# Side chain by side chain: a minibinder for a PIN family toxin

The target is a putative PIN family toxin from a toxin-antitoxin system in Acidobacteriota, and the sequence used may be just one domain of it. The site spans helices and neighbouring loops, with hydrophobic side chains bordered by acidic ones.

Target sequence: MRLAVFDTNVIVSAGIKPDGVPARLLMDWVFEGQVQTVTCPSIIEEYREVARRPKFARYGFPPLWLEFLIEESLQLPDPRISWRQGPDPADIQFLTLAHISGAWLVTGNVRDFPEDIRQDVTVISPAGYLGHLIQG

The starting minibinder has 89 residues and meets the site with two helices: MTIEDVKRRLRLLAAMGRKIEEALREFQKRVEVTLDEEGRIVSFDAKTEEQLREGARIGSRIDQAHELVGRYEKRLRRLKAEEARRNGQ

Folding the sequences together gives this model.
């Protein structure tokens, strides 16, 4: 079973563009049971908080499938942050969860996660991840 | 996915569907809404930005629920057919 941690921007992009690559990952892979999403309380709260921002209301946010995604995710406790030095604390929580769960981190902006902070975590774009999944 | 996995997901979606129906009923007390035969919102007469956002959210959630339920019902039919072939029934 493939494990994935989704950066919040992937969740948002999936809701904004239902025919885009992020939405395809959720509908055709995650909700079909081919990819197991991993979450924790702090990331769940971020998903919900961002989805409720007024600028997304015109897209029908928060989407129903967000709560479905959360309910079907492998929910772990918030990990202890053990990264020595890092950028934004929010970014570190995604890396730390991916690290302890053995998941890949899927993000719309790989530059938010420079290679020197990734350690053993694979950080990949939605398009890159879709390409990986299709190749087997 | 097993038959039981799909059934559990359908039960979750049914519970979410009941909450959407409650929200739609409350919305309809304040806003005139036109529905199609499947219960999707065709139009609604919002008078405020708050009502416009609320109607868009409810309509979007109805459509999302329909899509997910359709996918899982199709999957369930396939899994049950496969089980019947294995059991010789």

All structures and binding effects here are computed, so even the plausible ones remain unmeasured predictions. Each variant is built on the best design so far and compared with it.

## R75Y

Can tyrosine stand in for binder R75, which forms a salt bridge from helix 2 to target E32? The predicted loss is large, and the variant cannot be placed on the target with confidence. Losing the positive charge opposite E32 is a likely cause.

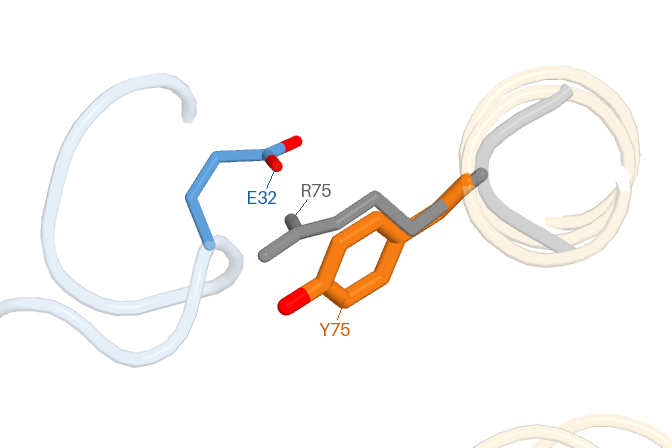
R75Y laid onto the earlier pose near target E32, with the old side chain gray, the new one orange and the target blue. Throughout, dashed lines are the polar contacts of just the one model drawn; the discussion ignores those that don't recur across predictions.

## L12P and A65T

L12 in binder helix 1 rests against target F68 and E71, while A65 in helix 2 grazes target L64. What happens with proline and threonine in their places? This variant scores far below the start and has no reliable pose. Proline probably disrupts the helix, though A65T may contribute.

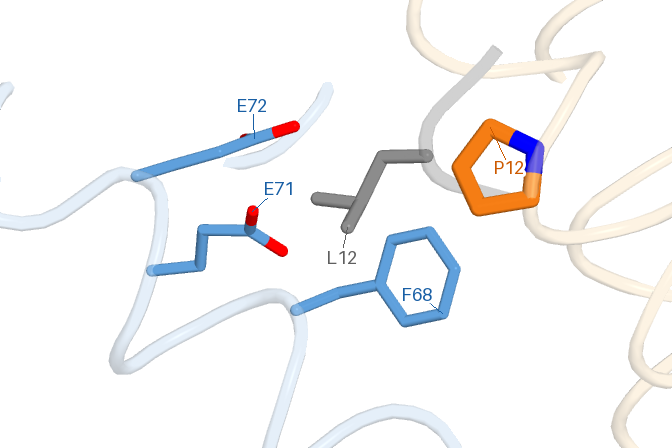
L12P with target F68, E71 and E72.

## R53L and R61H

On helix 2, R53 touches target A57, while R61 lies against target L64 and hydrogen bonds to the P62 backbone. How do leucine and histidine compare? Together they are predicted to improve binding, and both are carried forward.

L53 reaches target R58 as well as A57, and H61 adds a hydrogen bond to the target's L64 backbone. Binder R57 now meets target G60, although binder L68 loses target F68. Shorter side chains may fit this loop more closely, and removing a positive charge near target R58 could also help.

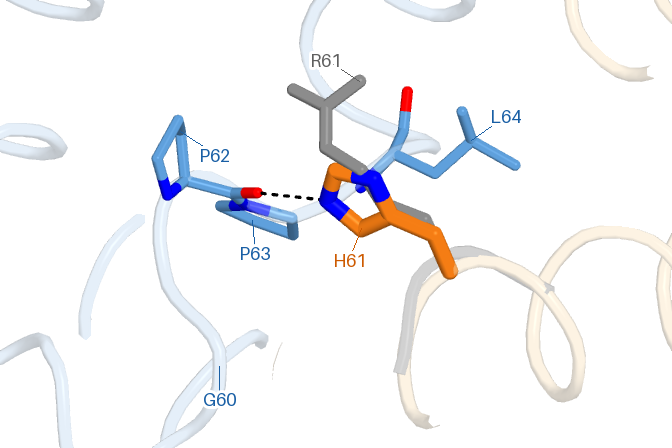
R61H with target G60, P62, P63 and L64.

## R8H, Q64F, L68M and R71W

Binder R8 pairs with target E72. Q64 sits against target P63, L64 and W65, hydrogen bonding to the backbone of the last two. L68 covers target M27 and F31, and R71 holds target M27, D28 and E32. Can three rings and a methionine do these jobs? The result is a large predicted loss.

F64 finds hydrophobic neighbours but cannot make the backbone bonds. On the target, H8 only brushes E72, M68 keeps just F31, and W71 merely leans on E32. The new packing apparently cannot repay the lost hydrogen bonds and salt bridges.

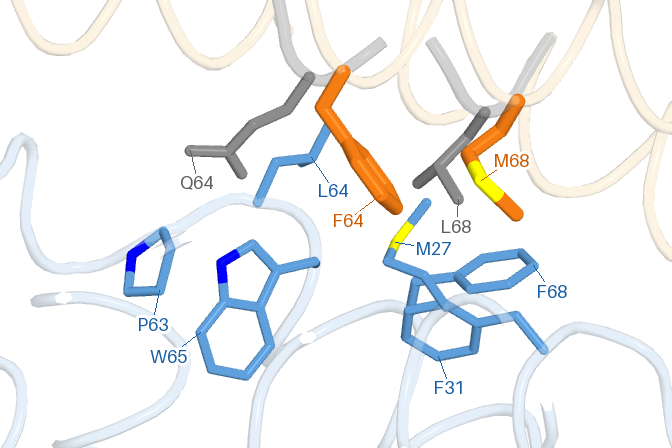
Q64F and L68M with target M27, F31, P63, L64, W65 and F68.

## R8A, L12R, H61R and Q64A

What if alanines replace R8, the partner of target E72, and Q64, bonded to the target backbone, while arginines replace L12 on target F68 and H61 by target P62? The combination is predicted to impair binding severely.

R12 takes over the salt bridge to E72 but leaves F68. A8 has no lasting contact, and R61 and A64 touch target L64 without hydrogen bonds. Losing both packing and backbone bonds probably explains the drop.

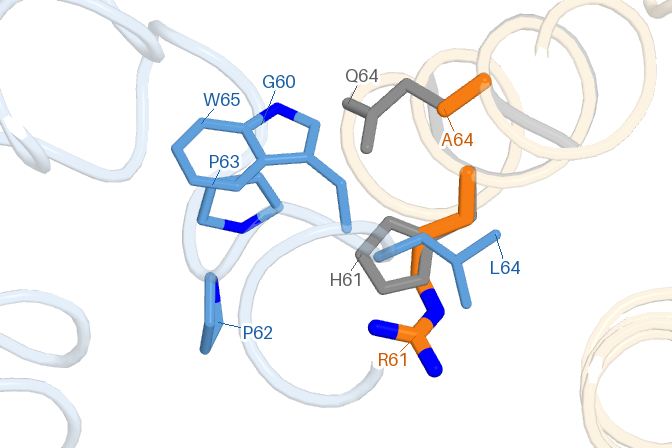
H61R and Q64A with target G60 and P62 through W65.

## Y72L

Binder Y72 lies against target F31 and F68 and hydrogen bonds to the F31 backbone. Is leucine enough here? It scores far below the best design so far. L72 makes no stable contact, and binder L13 loses target F68, suggesting that leucine lacks the reach this position needs.

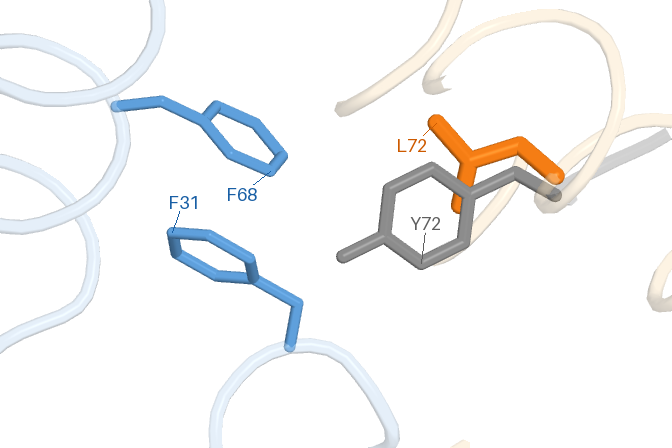
Y72L with target F31 and F68.

## A56I

Binder A56 on helix 2 just brushes target G60. What does a larger, branched side chain do? It brings a predicted gain, and I56 is kept. Isoleucine skims target A57, R58, Y59 and G60, so it may fill space along the loop, though such light contacts offer only a partial explanation.

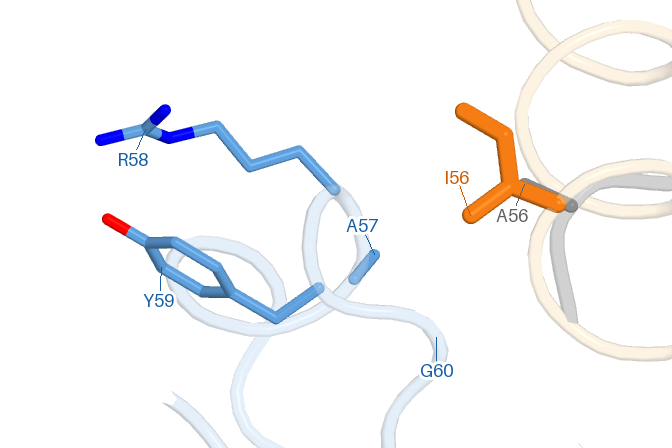
A56I with target A57 through G60.

## L53R, H61K, R75K and N87E

Binder L53 touches target A57 and R58, H61 bonds to the target's P62 backbone, R75 pairs with target E32, and N87 has no regular partner. How does this set of charged replacements fare? It is predicted to impair binding.

R53 loses R58, K61 loses the backbone bond, and binder R57 leaves target G60. Since K75 keeps its salt bridge and E87 stays free, the looser hold on the loop is the likelier cause.

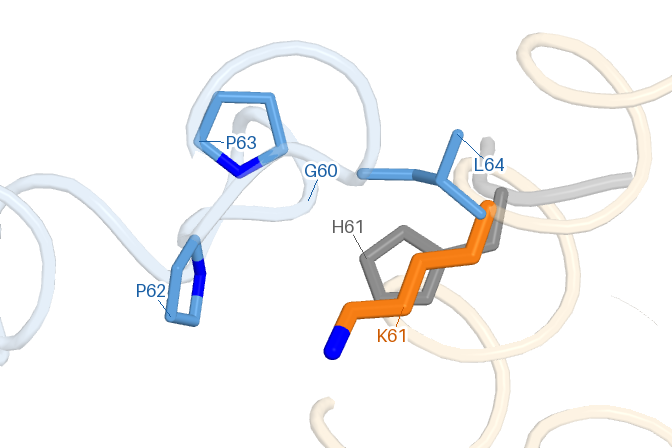
H61K with target G60, P62, P63 and L64.

## E32P

The binder's own E32 lies in a loop with no lasting target contact. Does proline matter there? Predicted binding is essentially unchanged, and the variant is set aside. P32 also stays clear of the target, and the loop seems to tolerate its rigidity.

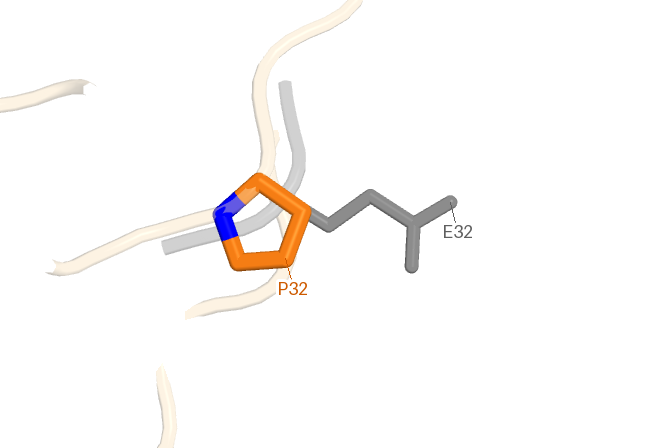
E32P in the binder, with no target residue close enough to draw.

## R9W, L53Y, I56S and S60R

R9 on helix 1 bonds to the target's F31 backbone, touches F68 and forms a salt bridge with E72. Binder L53 rests on target A57 and R58, while I56 and S60 skim the adjoining loop. What follows from replacing all four? A large predicted loss.

W9 keeps the packing but neither polar link, and binder R8 also loses target E72. Y53 retains its neighbours, S56 touches less, and R60 bonds to the backbone of target G15 and Y59. New contacts here and elsewhere seem unable to offset the losses around helix 1, though no replacement is tested alone.

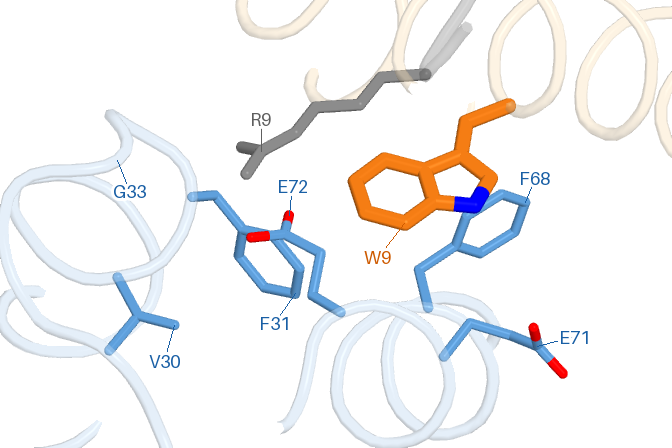
R9W with target V30, F31, G33, F68, E71 and E72.

## Y72F

Does binder Y72, set against target F31 and F68, need the hydroxyl that bonds to the F31 backbone? Removing it is predicted to impair binding. F72 keeps F68 but loses F31, and several helix 1 contacts shift or disappear. The loss is milder than with leucine, suggesting that ring and hydroxyl both contribute.

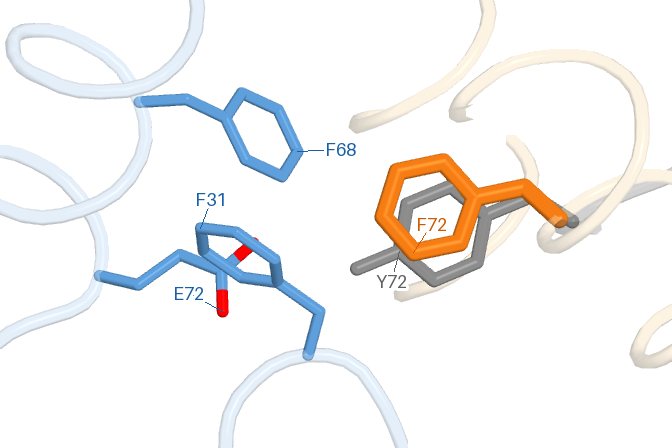
Y72F with target F31, F68 and E72.

## S60Q

Binder S60 makes glancing contact with target Y59 and G60. Does the longer glutamine change anything? The variant scores about level with the best design so far, so serine stays. Q60 grazes the same residues, apparently finding no use for its extra reach.

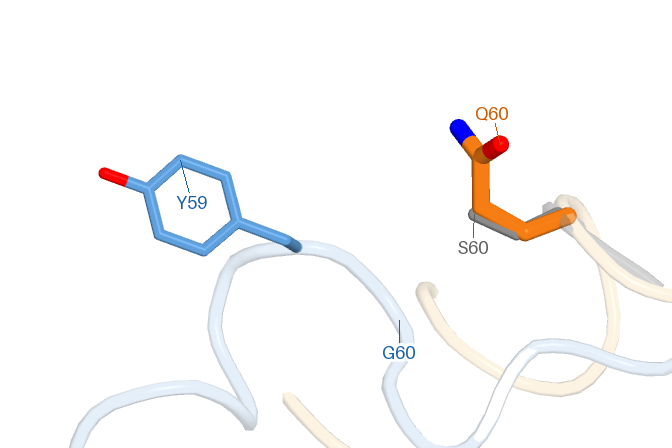
S60Q with target Y59 and G60.

## L68E

Binder L68 nestles against target M27 and F31. How does glutamate suit that spot? It is predicted to impair binding sharply, and no dependable pose emerges. Burying a charge against methionine and phenylalanine would cost it its water shell with little in return, which probably accounts for the result.

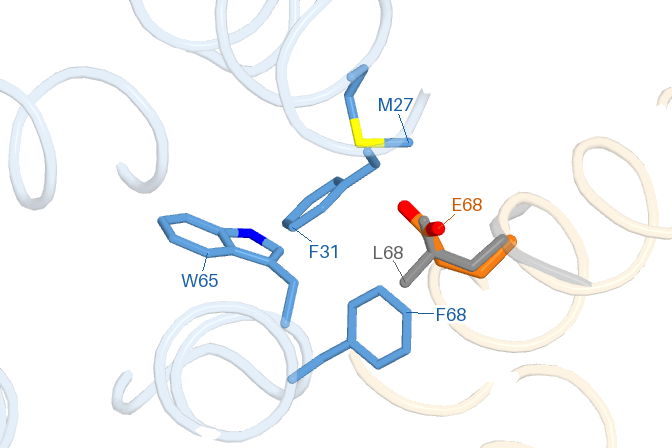
L68E laid onto the earlier pose, with target M27, F31, W65 and F68.

## M1S, R57F, H61F and L68V

Binder M1 touches target E32 and G33, R57 meets target G60, H61 bonds to target P62, and L68 covers target M27 and F31. What do serine, two phenylalanines and valine make of these sites? They score far below the best design so far. Without a trustworthy pose the cause is unclear, although phenylalanine cannot supply histidine's hydrogen bond.

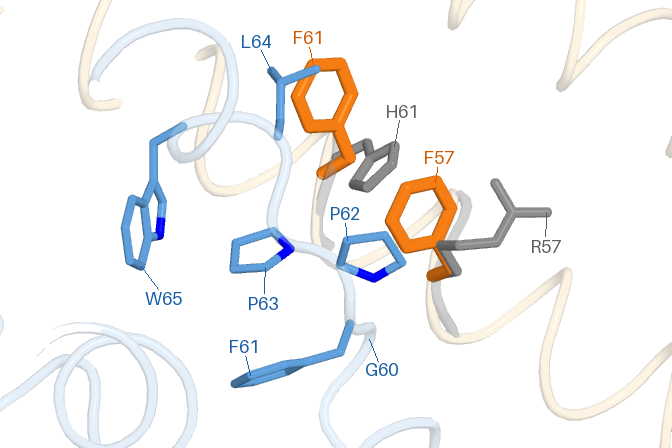
H61F and R57F laid onto the earlier pose, with target G60 through W65.

## R57W and H61M

Can tryptophan and methionine take over from binder R57, on target G60, and H61, on target P62 and L64? The pair gives a large predicted loss. M61 keeps L64 but loses the P62 backbone bond, which W57 picks up. A bond to P62 is evidently not enough, and the fit of the residue making it may matter.

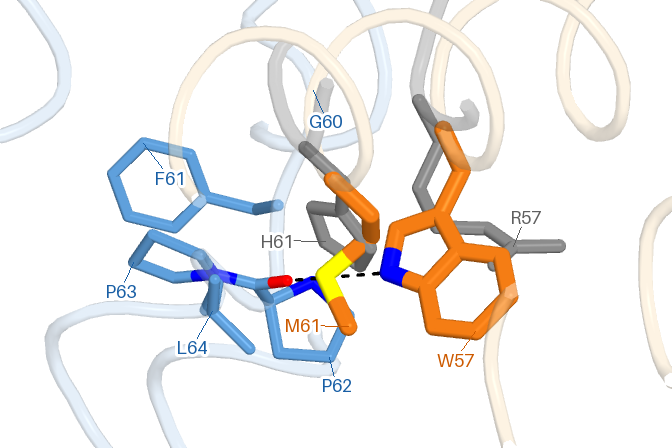
H61M and R57W with target G60 through L64.

## L12V and L53M

Binder L12 contacts target F68 and E71, and L53 contacts target A57 and R58. Will other hydrophobic residues serve? There is no clear predicted change, and both leucines remain. V12 holds the same partners while M53 keeps only A57, so these positions seem to allow some variation in shape.

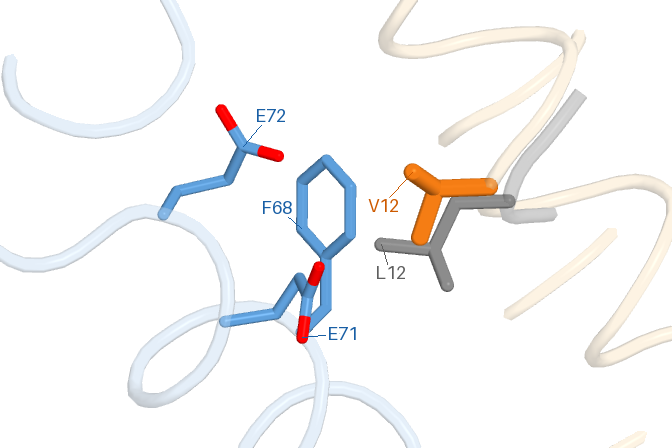
L12V with target F68, E71 and E72.

## I20V, E32P, Q64E and R75K

I20 on helix 1 touches target L64, binder E32 has no partner, Q64 bonds to the backbone of target L64 and W65, and R75 pairs with target E32. What is the effect of changing them together? The variant scores above the best design so far, and all four replacements are carried forward.

Each position keeps its contact pattern, and binder H61 gains target P63. Glutamate may accept hydrogen bonds more strongly from the exposed backbone NH groups where the target helix begins. Still, the contacts change too little to settle which replacement helps.

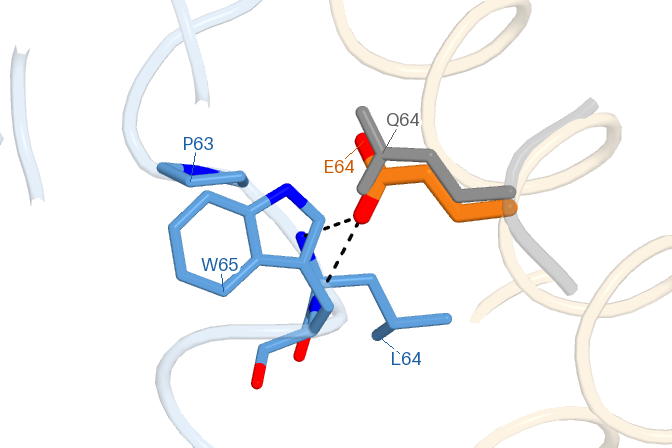
Q64E with target P63, L64 and W65.

## I56Q and H61Y

Binder I56 skims target A57 through G60, while H61 bonds to target P62 and lies against P63 and L64. How do glutamine and tyrosine fare? They are predicted to impair binding greatly.

Y61 keeps histidine's contacts, but Q56 leaves the loop, and binder V20, L53 and R57 lose target L64, A57 and G60, respectively. The larger ring may push the binder outward, or the loop may miss isoleucine's support.

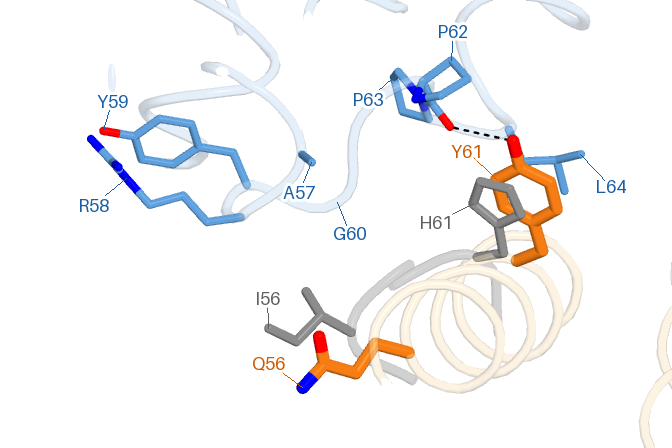
H61Y and I56Q with target A57 through G60 and P62 through L64.

## L12I, I56A, E64Q and K75R

Binder L12 touches target F68, E71 and E72, I56 skims the target loop, E64 bonds to target L64 and W65, and K75 pairs with target E32. What if the first becomes isoleucine and the others revert? The outcome is a predicted loss.

I12 loses E72 and A56 grazes only target G60. Q64 and R75 keep their partners, and binder H61 gains a bond to the target's L64 backbone. Undoing A56I, a predicted gain on its own, is probably part of the reason.

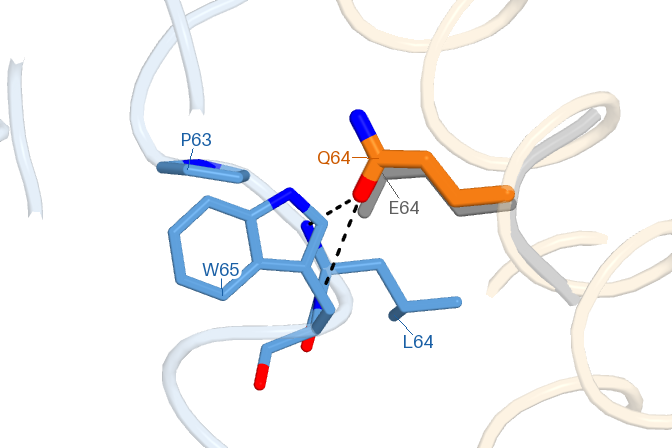
E64Q with target P63, L64 and W65.

## The best design overall

The best design carries I20V, E32P, R53L, A56I, R61H, Q64E and R75K. It scores far above the start, and its interface is predicted with confidence.

Final sequence: MTIEDVKRRLRLLAAMGRKVEEALREFQKRVPVTLDEEGRIVSFDAKTEEQLLEGIRIGSHIDEAHELVGRYEKKLRRLKAEEARRNGQ

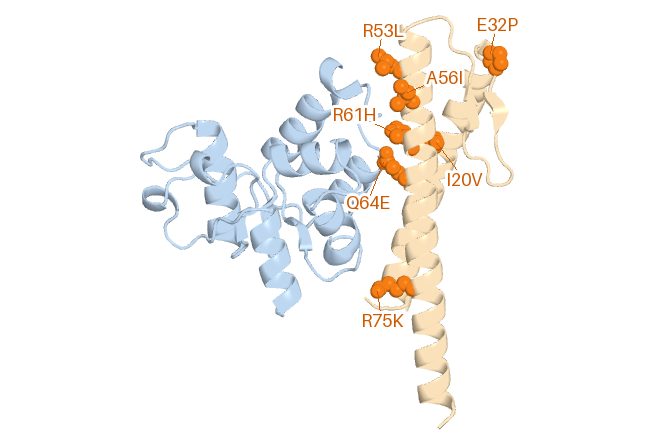
The final complex, with the target pale blue, the binder pale orange and side chains that differ from the start as orange spheres.

## What this target wants from a binder

The predictions favor a hydrophobic centre. Binder L12, L13, M16 and V20 cover target F68 and L64, while binder L68 covers target M27 and F31. At binder position 72, tyrosine is preferred, apparently for both its ring and its hydrogen bond to the F31 backbone.

Around that centre, they favor positive side chains facing the target's acids: R8 and R9 opposite E72, R71 opposite D28 and E32, and lysine or arginine at 75 opposite E32.

Along the target's A57 to W65 stretch, the favored binder has hydrophobic residues at 53 and 56, histidine at 61, and a hydrogen bond acceptor at 64, glutamate in the best design. Every variant that replaces H61 scores lower, though each includes other replacements.

The predictions argue against proline within helix 1, a charge at binder position 68, a smaller side chain at 72, and trading salt bridges or backbone hydrogen bonds for aromatic bulk.